Target: DUF4367 domain-containing protein from Sutcliffiella (possibly a single domain of it)

Target sequence: MTKLLLFSLLMLAPLQPLHNEVDSITSSYLNSGFTTIEKATTQYEKQTKLDATPPDSFPFKPTHSFGRYNDRGYFKGSLELEYVDSSNMDVLVVWVTEKEQEVLPQNIAKQVTLKDGINGSYVEGKEHASISKLKFEYEGNYYMIEYIRELSKPYVKEELLVKVANSIIH

Starting nanobody, numbered sequentially along the chain: EVQLVESGGGLVQPGRSLTLSCAASGSISGILSMGWYRQAPGKQRELVAAISSGGTRYADSVKGRFTISRDNAKNSIYLQMNSLRPEDTALYYCARRDVAIGGRYYWGQGTQVTVSS

Backbone model:
């Protein structure tokens, strides 16, 4: 039981994975009770009897996506969809609820017009640690889109979140 | 509760070096990234350096002079600051972004770095 045996084992496995390893981001989300976007959305629809639409347009190319239906605790009754760009550590979150979750501060929120004339409320992220928010109602659901990025990056332009919201509104 | 403890700040002359340390404790919900941010008087808080599974990121003003590193066993990050300039004078914050709830920031209290003759 020598250094040679340990060294040989390490050298023998470079080209063939002995088992599938999940990455650290995925492990962390699974340990936090997240599942797939589809499974979480189906669970929300089953519980609420509302149709919920995940976005299909993003301000980045997601490297990871996860969903969670919160069936207890502070966020009880919410669908939480999280999209990660692990290269830039940008995160887009979509919250879907039956009841209005958060009222955005009127002194800094602006009104925006979404697809089909739907009104949204938008807050630019520089005052919230690079968290831009867009809130709207669609087909009985309250949607909150949050885009979180590094503080040193340019502020997210409103049209990027409007594009995400319009992909929900079909 | 997440707790971040910074150390290593101080007064140094231009051209000298400092090493900042930050130890994270508390929640084990998973770390999306850790990093160093700074805020000079009258200015907004800005990124200095961050480290994640996707690699490291630096502000342009510090590239080649500052190096971020991580010790996973101690759940700590470090900032090696070389060739310090008066413009690097700021309150330096350690920050942690966790998975879930959008990777929001948890902040330390900050450590002062002053670069002056």
């Amino acid at each position: 039981m020598t250094k040679l045996l340990l060294f040989s084992l390490l050298m023998l496995a470079p080209l063939q994975p002995l088992h599938n390893e999940v990455d650290s981001i995925t492990s962390s989300y699974l340990n936090s009770g997240f599942t797939t976007i589809e499974k979480a959305t189906t669970q929300y629809e089953k519980q609420t009897k509302l149709d919920a639409t995940p976005p299909d347009s993003f301000p980045f190319k997601p490297t990871h996506s996860f969903g969670r239906y919160n069936d207890r605790g502070y966020f009880k009754g919410s669908l939480e969809l999280e999209y990660v760009d692990s290269s830039n550590m940008d995160v887009l979150v979509v919250w879907v609820t039956e009841k209005e979750q958060e009222v955005l501060p009127q002194n800094i929120a602006k009104q925006v017009t979404l697809k089909d004339g739907i009104n949204g409320s938008y807050v630019e992220g520089k005052e919230h640690a690079s968290i831009s928010k867009l809130k709207f109602e669609y087909e009985g659901n309250y949607y909150m889109i949050e885009y979180i990025r590094e503080l040193s990056k340019p502020y997210v332009k409103e049209e990027l979140l409007v594009k995400v919201a319009n992909s929900i509104i079909h | 509760e997440v707790q971040l403890v910074e150390s290593g700040g101080g007064l140094v002359q231009p051209g000298r070096s400092l090493t900042l340390s930050c130890a994270a404790s508390g929640s084990i919900s998973g770390i999306l990234s850790m990093g160093w941010y700074r805020q000079a008087p009258g200015k907004q808080r800005e990124l200095v350096a961050a480290i994640s599974s996707g690699g490291t990121r630096y502000a342009d003003s510090v590239k080649g002079r500052f190096t971020i590193s991580r010790d996973n066993a101690k759940n700590s990050i470090y900032l090696q600051m070389n060739s310090l300039r008066p413009e690097d004078t700021a309150l330096y914050y350690c920050a942690r972004r966790d998975v879930a709830i959008g990777g929001r920031y948890y902040w330390g209290q900050g450590t002062q770095v002053t670069v002056s003759s």

All structures and binding outcomes here are computer predictions, not measurements.

## Round 1: L32I/S52V

L32I/S52V is predicted to diminish binding. In the starting nanobody, L32 in CDR1 rests against target I25 and M89, and S52 in CDR2 also meets M89. Both replacements branch at the beta carbon, which may fit poorly around that methionine, but the variant has no reliable modelled placement and neither edit can be singled out. The starting sequence remains the working design.

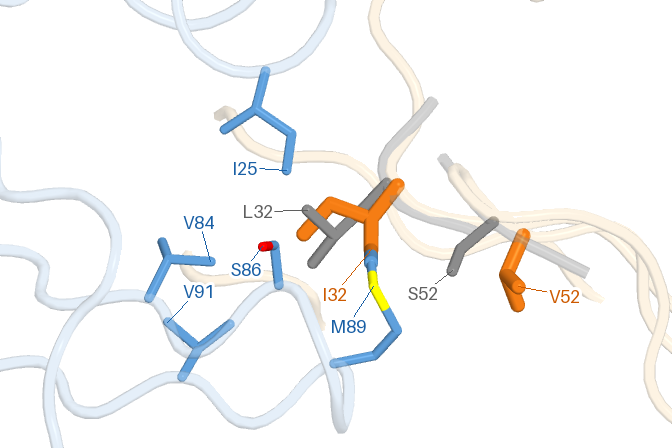
L32I/S52V near target I25, V84, M89 and V91, with old side chains in gray, new ones in orange and target residues in blue. Throughout, dashed lines are the polar contacts of just the one model drawn; the text counts only contacts that most of the models share.

## Round 2: S53Q

S53Q is predicted to be tolerated, leaving binding about the same. Binder S53 in CDR2 only grazes target S24 and I25, whereas the longer glutamine lies against target D23 and I25 and hydrogen bonds to S24. Binder S33 also gains contact with target M89. The added contacts bring no clear benefit, perhaps because ordering a flexible side chain has a cost, and the edit is not kept.

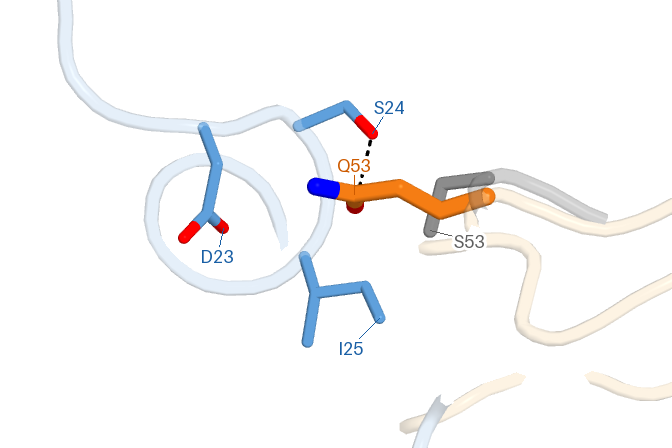
S53Q beside target D23, S24 and I25.

## Round 3: V99G/Y105L

V99G/Y105L, both in CDR3, is predicted to be severely damaging. Binder V99 sits against S28 and Y29 on a target helix. Binder Y105 hydrogen bonds to target E150 and the backbone of L151, and also leans on that leucine. Glycine removes a side chain and loosens the loop, while leucine lacks tyrosine's hydroxyl. Either could explain why the variant cannot be placed with confidence, and both are dropped.

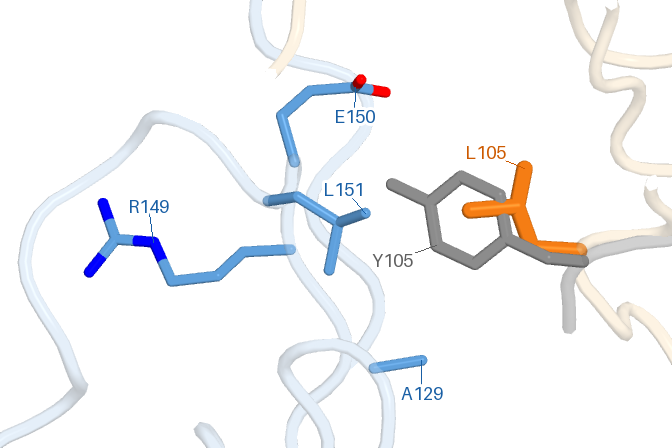
Y105L laid onto the earlier design's pose, with target A129, R149, E150 and L151.

## Round 4: L32I

On its own, L32I is predicted to diminish binding. The binder's leucine contacts target I25 and M89, and its isomer yields no dependable pose. Since size and hydrophobicity hardly change, this patch appears sensitive to shape. The edit could account for the result of round 1, although the effect of S52V remains unknown. The working design keeps L32.

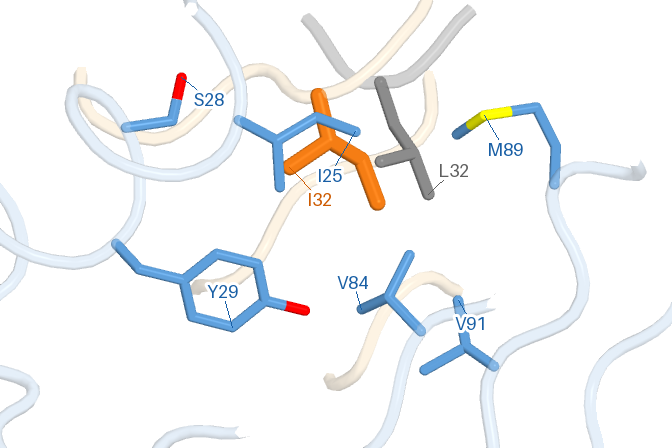
L32I among target I25, Y29, V84, M89 and V91.

## Round 5: R97F/G102S

The CDR3 pair R97F/G102S is predicted to diminish binding sharply. Binder R97 forms a salt bridge with target E150 and a hydrogen bond to the backbone of target M89, while the backbone of binder G102 bonds to target E82. A phenylalanine side chain can make neither of arginine's polar interactions, so it is a plausible cause. With both edits present and no trustworthy pose, that remains an inference. The pair is set aside.

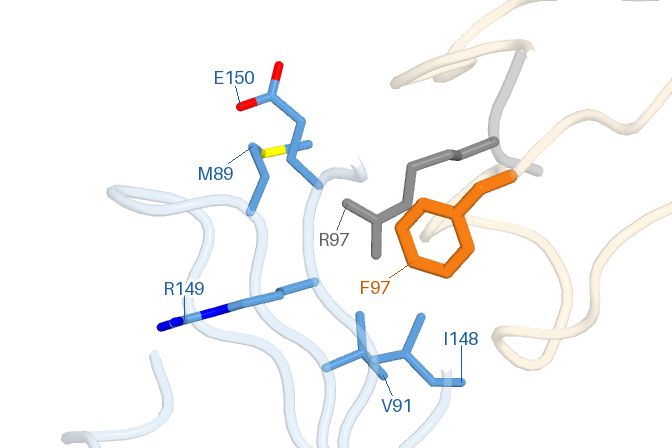
R97F with target M89, V91, I148, R149 and E150.

## Round 6: R57N/R97F

R57N/R97F is predicted to be highly damaging. Binder R57 in CDR2 only brushes target N88, so it has little to lose, whereas binder R97 again gives up the group that links it to target M89 and E150. No convincing complex emerges. R97F is the edit shared with round 5, which points toward it without isolating it. The working design is unchanged.

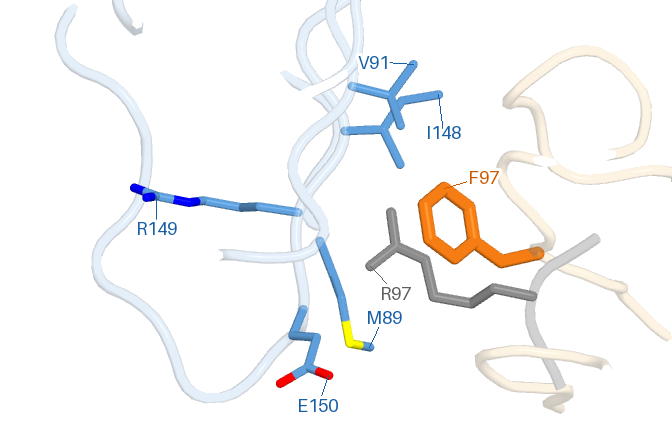
R97F, from the R57N/R97F variant, near target M89, I148 and E150.

## Round 7: R97M/Y105D

With R97M/Y105D, binding is predicted to diminish greatly. Methionine keeps much of binder R97's length but lacks the charge that pairs with target E150. Aspartate at binder position 105 removes the ring lying against target L151 and would bring a negative charge close to E150. Both changes look ill suited to this target loop, though the variant's placement is too uncertain to confirm either explanation. Neither is carried forward.

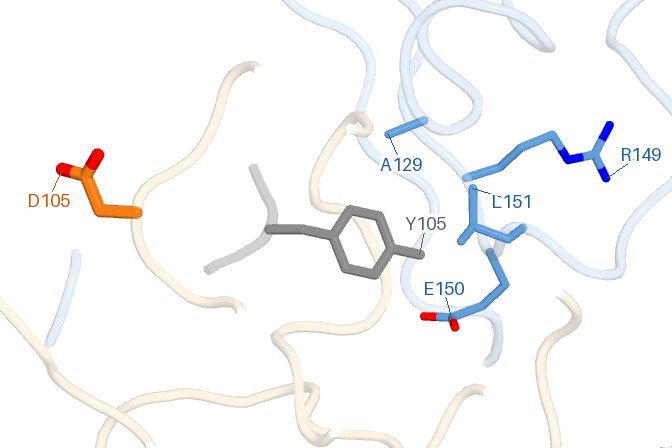
Y105D laid onto the earlier design's pose, beside target A129, R149, E150 and L151.

## Round 8: V99A

V99A is predicted to boost binding. Valine touches target S28 and Y29, while alanine keeps only the Y29 contact. Nearby, binder R97 gains a hydrogen bond to the backbone of target I148. A smaller side chain may let CDR3 settle more comfortably against the helix, even though it touches less of the target itself. V99A enters the working design.

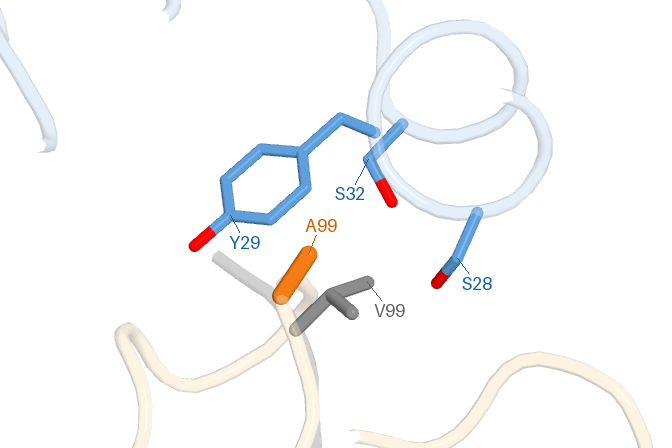
V99A facing target S28, Y29 and S32.

## Round 9: A99I

A99I is predicted to be damaging. Isoleucine reaches target S28 as well as Y29, much as valine does in the starting design. Both beta-branched residues fare worse than alanine, which suggests that bulk here hinders the fit of CDR3 more than the extra contact helps. The working design retains A99.

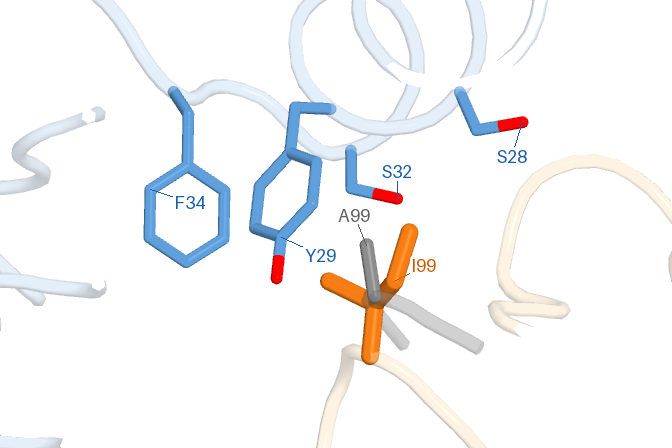
A99I next to target S28, Y29, S32 and F34.

## Round 10: M34E/G102S

M34E/G102S is predicted to be advantageous. In the working design, binder G102 now only skims target E82, V91, V93 and I148. Serine, with its small hydroxyl-bearing side chain, makes a hydrogen bond to E82. Binder position 34 in CDR1 has no consistent target contact as either methionine or glutamate.

The wider interface also adjusts. The backbones of binder S29 and A100 gain hydrogen bonds to target N31 and S32, respectively, and binder R57 forms a salt bridge with target E150. Binder S52 loses its contact with target M89, and binder R97 its bond to target I148. G102S offers the more direct explanation, but M34E could act indirectly through the nanobody's own structure, so the credit cannot be divided. Both edits join V99A in the working design.

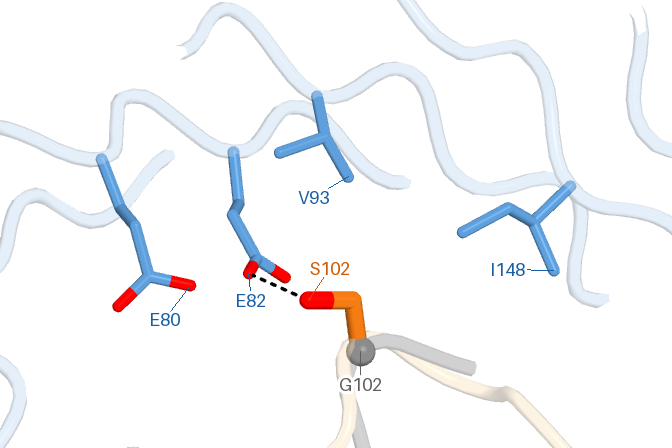
G102S with target E80, E82, V93 and I148.

## Round 11: S53D/R104Q

S53D/R104Q is predicted to diminish binding substantially. Binder S53 at this stage hydrogen bonds to target S24. Binder R104 in CDR3 lies across target I131 and I148 and forms a salt bridge with E146, all on strands. Glutamine cannot supply that charge pairing, and aspartate adds a negative charge near target D23. Either might matter, but there is no reliable pose to inspect. The pair is discarded.

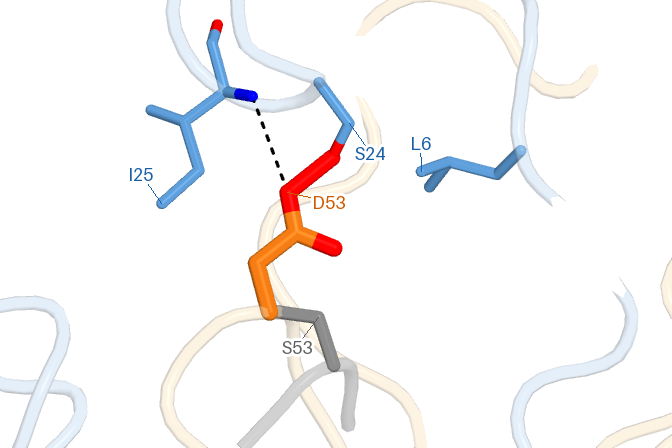
S53D near target L6, S24 and I25.

## Round 12: G30Y/L32F

In CDR1, G30Y/L32F is predicted to be damaging. Binder G30 has only glancing contact with target S28 and S32, whereas tyrosine meets target S24 and I25 and bonds through its backbone to S28. Phenylalanine at binder position 32 keeps target I25 and M89 but trades Y29 for V84 and V91.

Binder S29 and S33 gain hydrogen bonds to target S28 and E150, respectively. However, S29 loses its hold on target N31, and binder I31 loses its backbone bond to target S28. The rings may push CDR1 out of a better alignment along the helix, and neither is adopted.

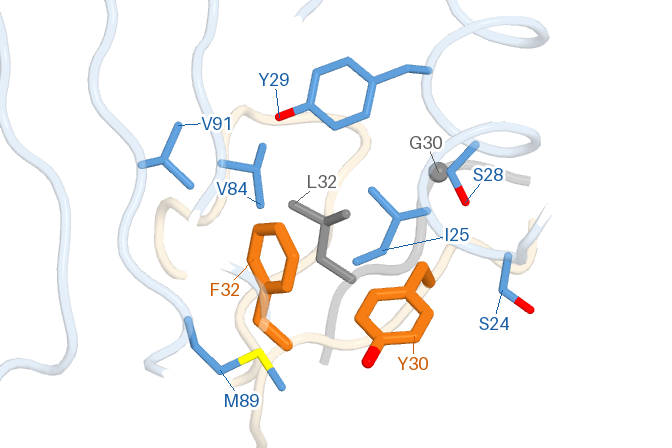
G30Y/L32F among target S24, I25, S28, Y29, V84, M89 and V91.

## Round 13: R97F

R97F alone is predicted to be severely damaging. In the working design, binder R97 hydrogen bonds to the backbone of target M89 and rests against M89 and R149. A rigid ring without a hydrogen bond donor probably cannot fill that role, and the variant finds no well-defined placement. This supports R97F as a main cause in rounds 5 and 6, although those use an earlier background. R97 stays.

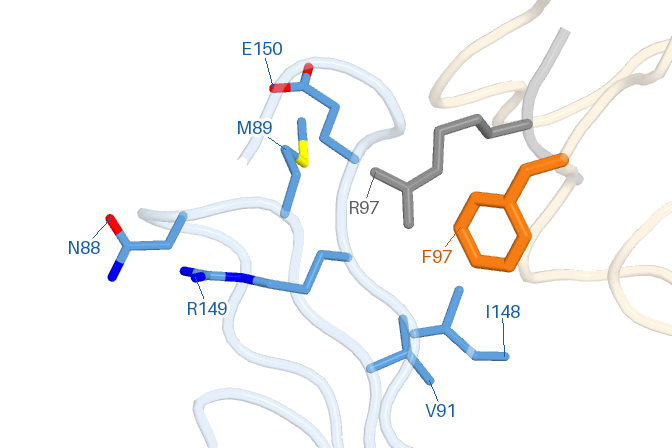
R97F surrounded by target N88, M89, V91, I148, R149 and E150.

## Round 14: A99Y/Y105R

For A99Y/Y105R, binding is predicted to diminish steeply. Binder A99 now touches target S28 and Y29, while tyrosine reaches I25, Y29 and V84. Arginine at binder position 105 exchanges the contacts with target E150 and L151 for a hydrogen bond to target S130.

The nanobody shifts on the target. Its L32 and S33 pick up contacts, but its S29 and I31 lose their backbone bonds to the target helix. Crowding at position 99 would agree with rounds 8 and 9, though losing Y105 may matter as much. The working design takes neither edit.

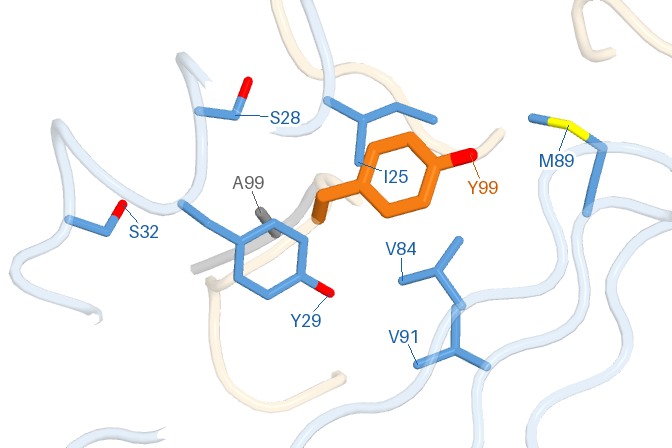
A99Y with target I25, S28, Y29, S32 and V84.

## Round 15: L32G

L32G is predicted to be very damaging. Binder L32 spans target I25, Y29 and M89, a hydrophobic patch where helix meets strand. Glycine would leave that patch uncovered and make CDR1 more flexible, which may be why no credible pose is found. The leucine is retained.

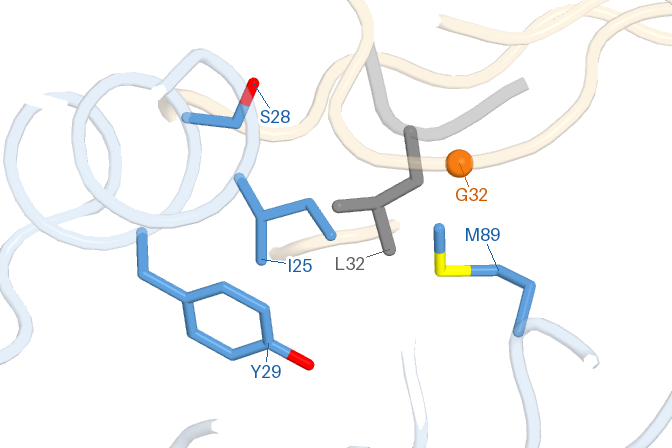
L32G laid onto the earlier design's pose, with target I25, S28, Y29 and M89.

## Round 16: R104K

R104K is predicted to diminish binding greatly. Lysine still lies against target I131 and I148, but the salt bridge to target E146 disappears despite the conserved charge. Binder L47 and R57 gain contacts with target S152, while binder S29 loses target N31 and binder Y37 no longer presses against target E150. Arginine's longer reach and broad guanidinium group seem necessary to cover the isoleucines and engage E146 together. The working design keeps R104.

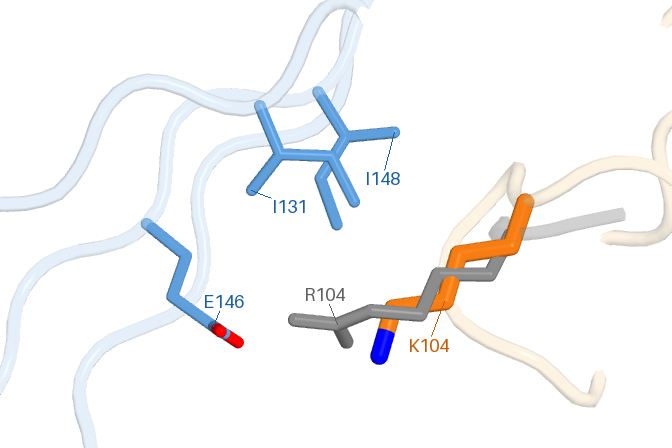
R104K beside target I131, E146 and I148.

## The resulting design

The best design overall carries M34E/V99A/G102S. It is predicted to bind far better than the starting nanobody, with moderate confidence in the modelled interface.

Final sequence: EVQLVESGGGLVQPGRSLTLSCAASGSISGILSEGWYRQAPGKQRELVAAISSGGTRYADSVKGRFTISRDNAKNSIYLQMNSLRPEDTALYYCARRDAAISGRYYWGQGTQVTVSS

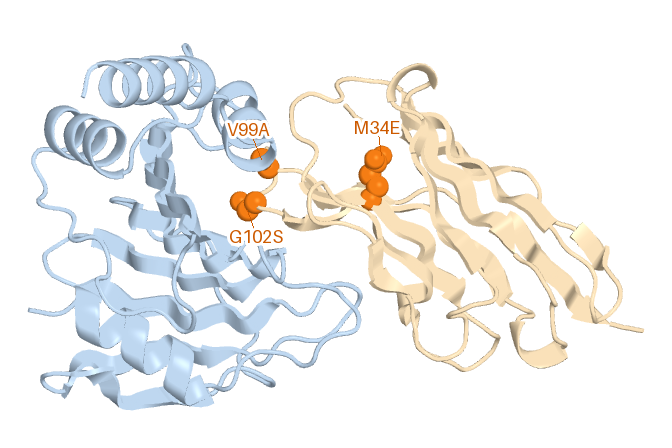
The whole final complex, with the target in pale blue, the binder in pale orange and the M34E/V99A/G102S side chains as orange spheres.

## What the predictions favor

Along the target helix, the predictions favor a close fit over added bulk. Binder position 32 does best as leucine against target I25, Y29 and M89, with isoleucine worse and glycine far worse. Binder position 99 prefers alanine to valine or isoleucine. The backbone hydrogen bonds from binder S29 and I31 to this helix appear worth preserving.

Toward the target's strands, the predictions favor arginine at binder positions 97 and 104. The first bonds to the backbone of target M89, and the second reaches across target I131 and I148 to E146, where even lysine is a poor substitute. Serine at binder position 102 offers target E82 a small polar partner, although its benefit is seen only together with M34E.

At the target's E150 and L151, the favored arrangement uses binder Y105 for hydrogen bonds and aromatic contact, and binder R57 for a salt bridge. Framework residues Y37, R45, L47 and W107 surround the same loop. Every variant that replaces Y105 fares far worse, though always with a second edit present.

The changes to avoid are replacing binder R97 or R104, removing or reshaping L32, enlarging A99 and, more tentatively, replacing Y105 or crowding CDR1 with aromatic rings.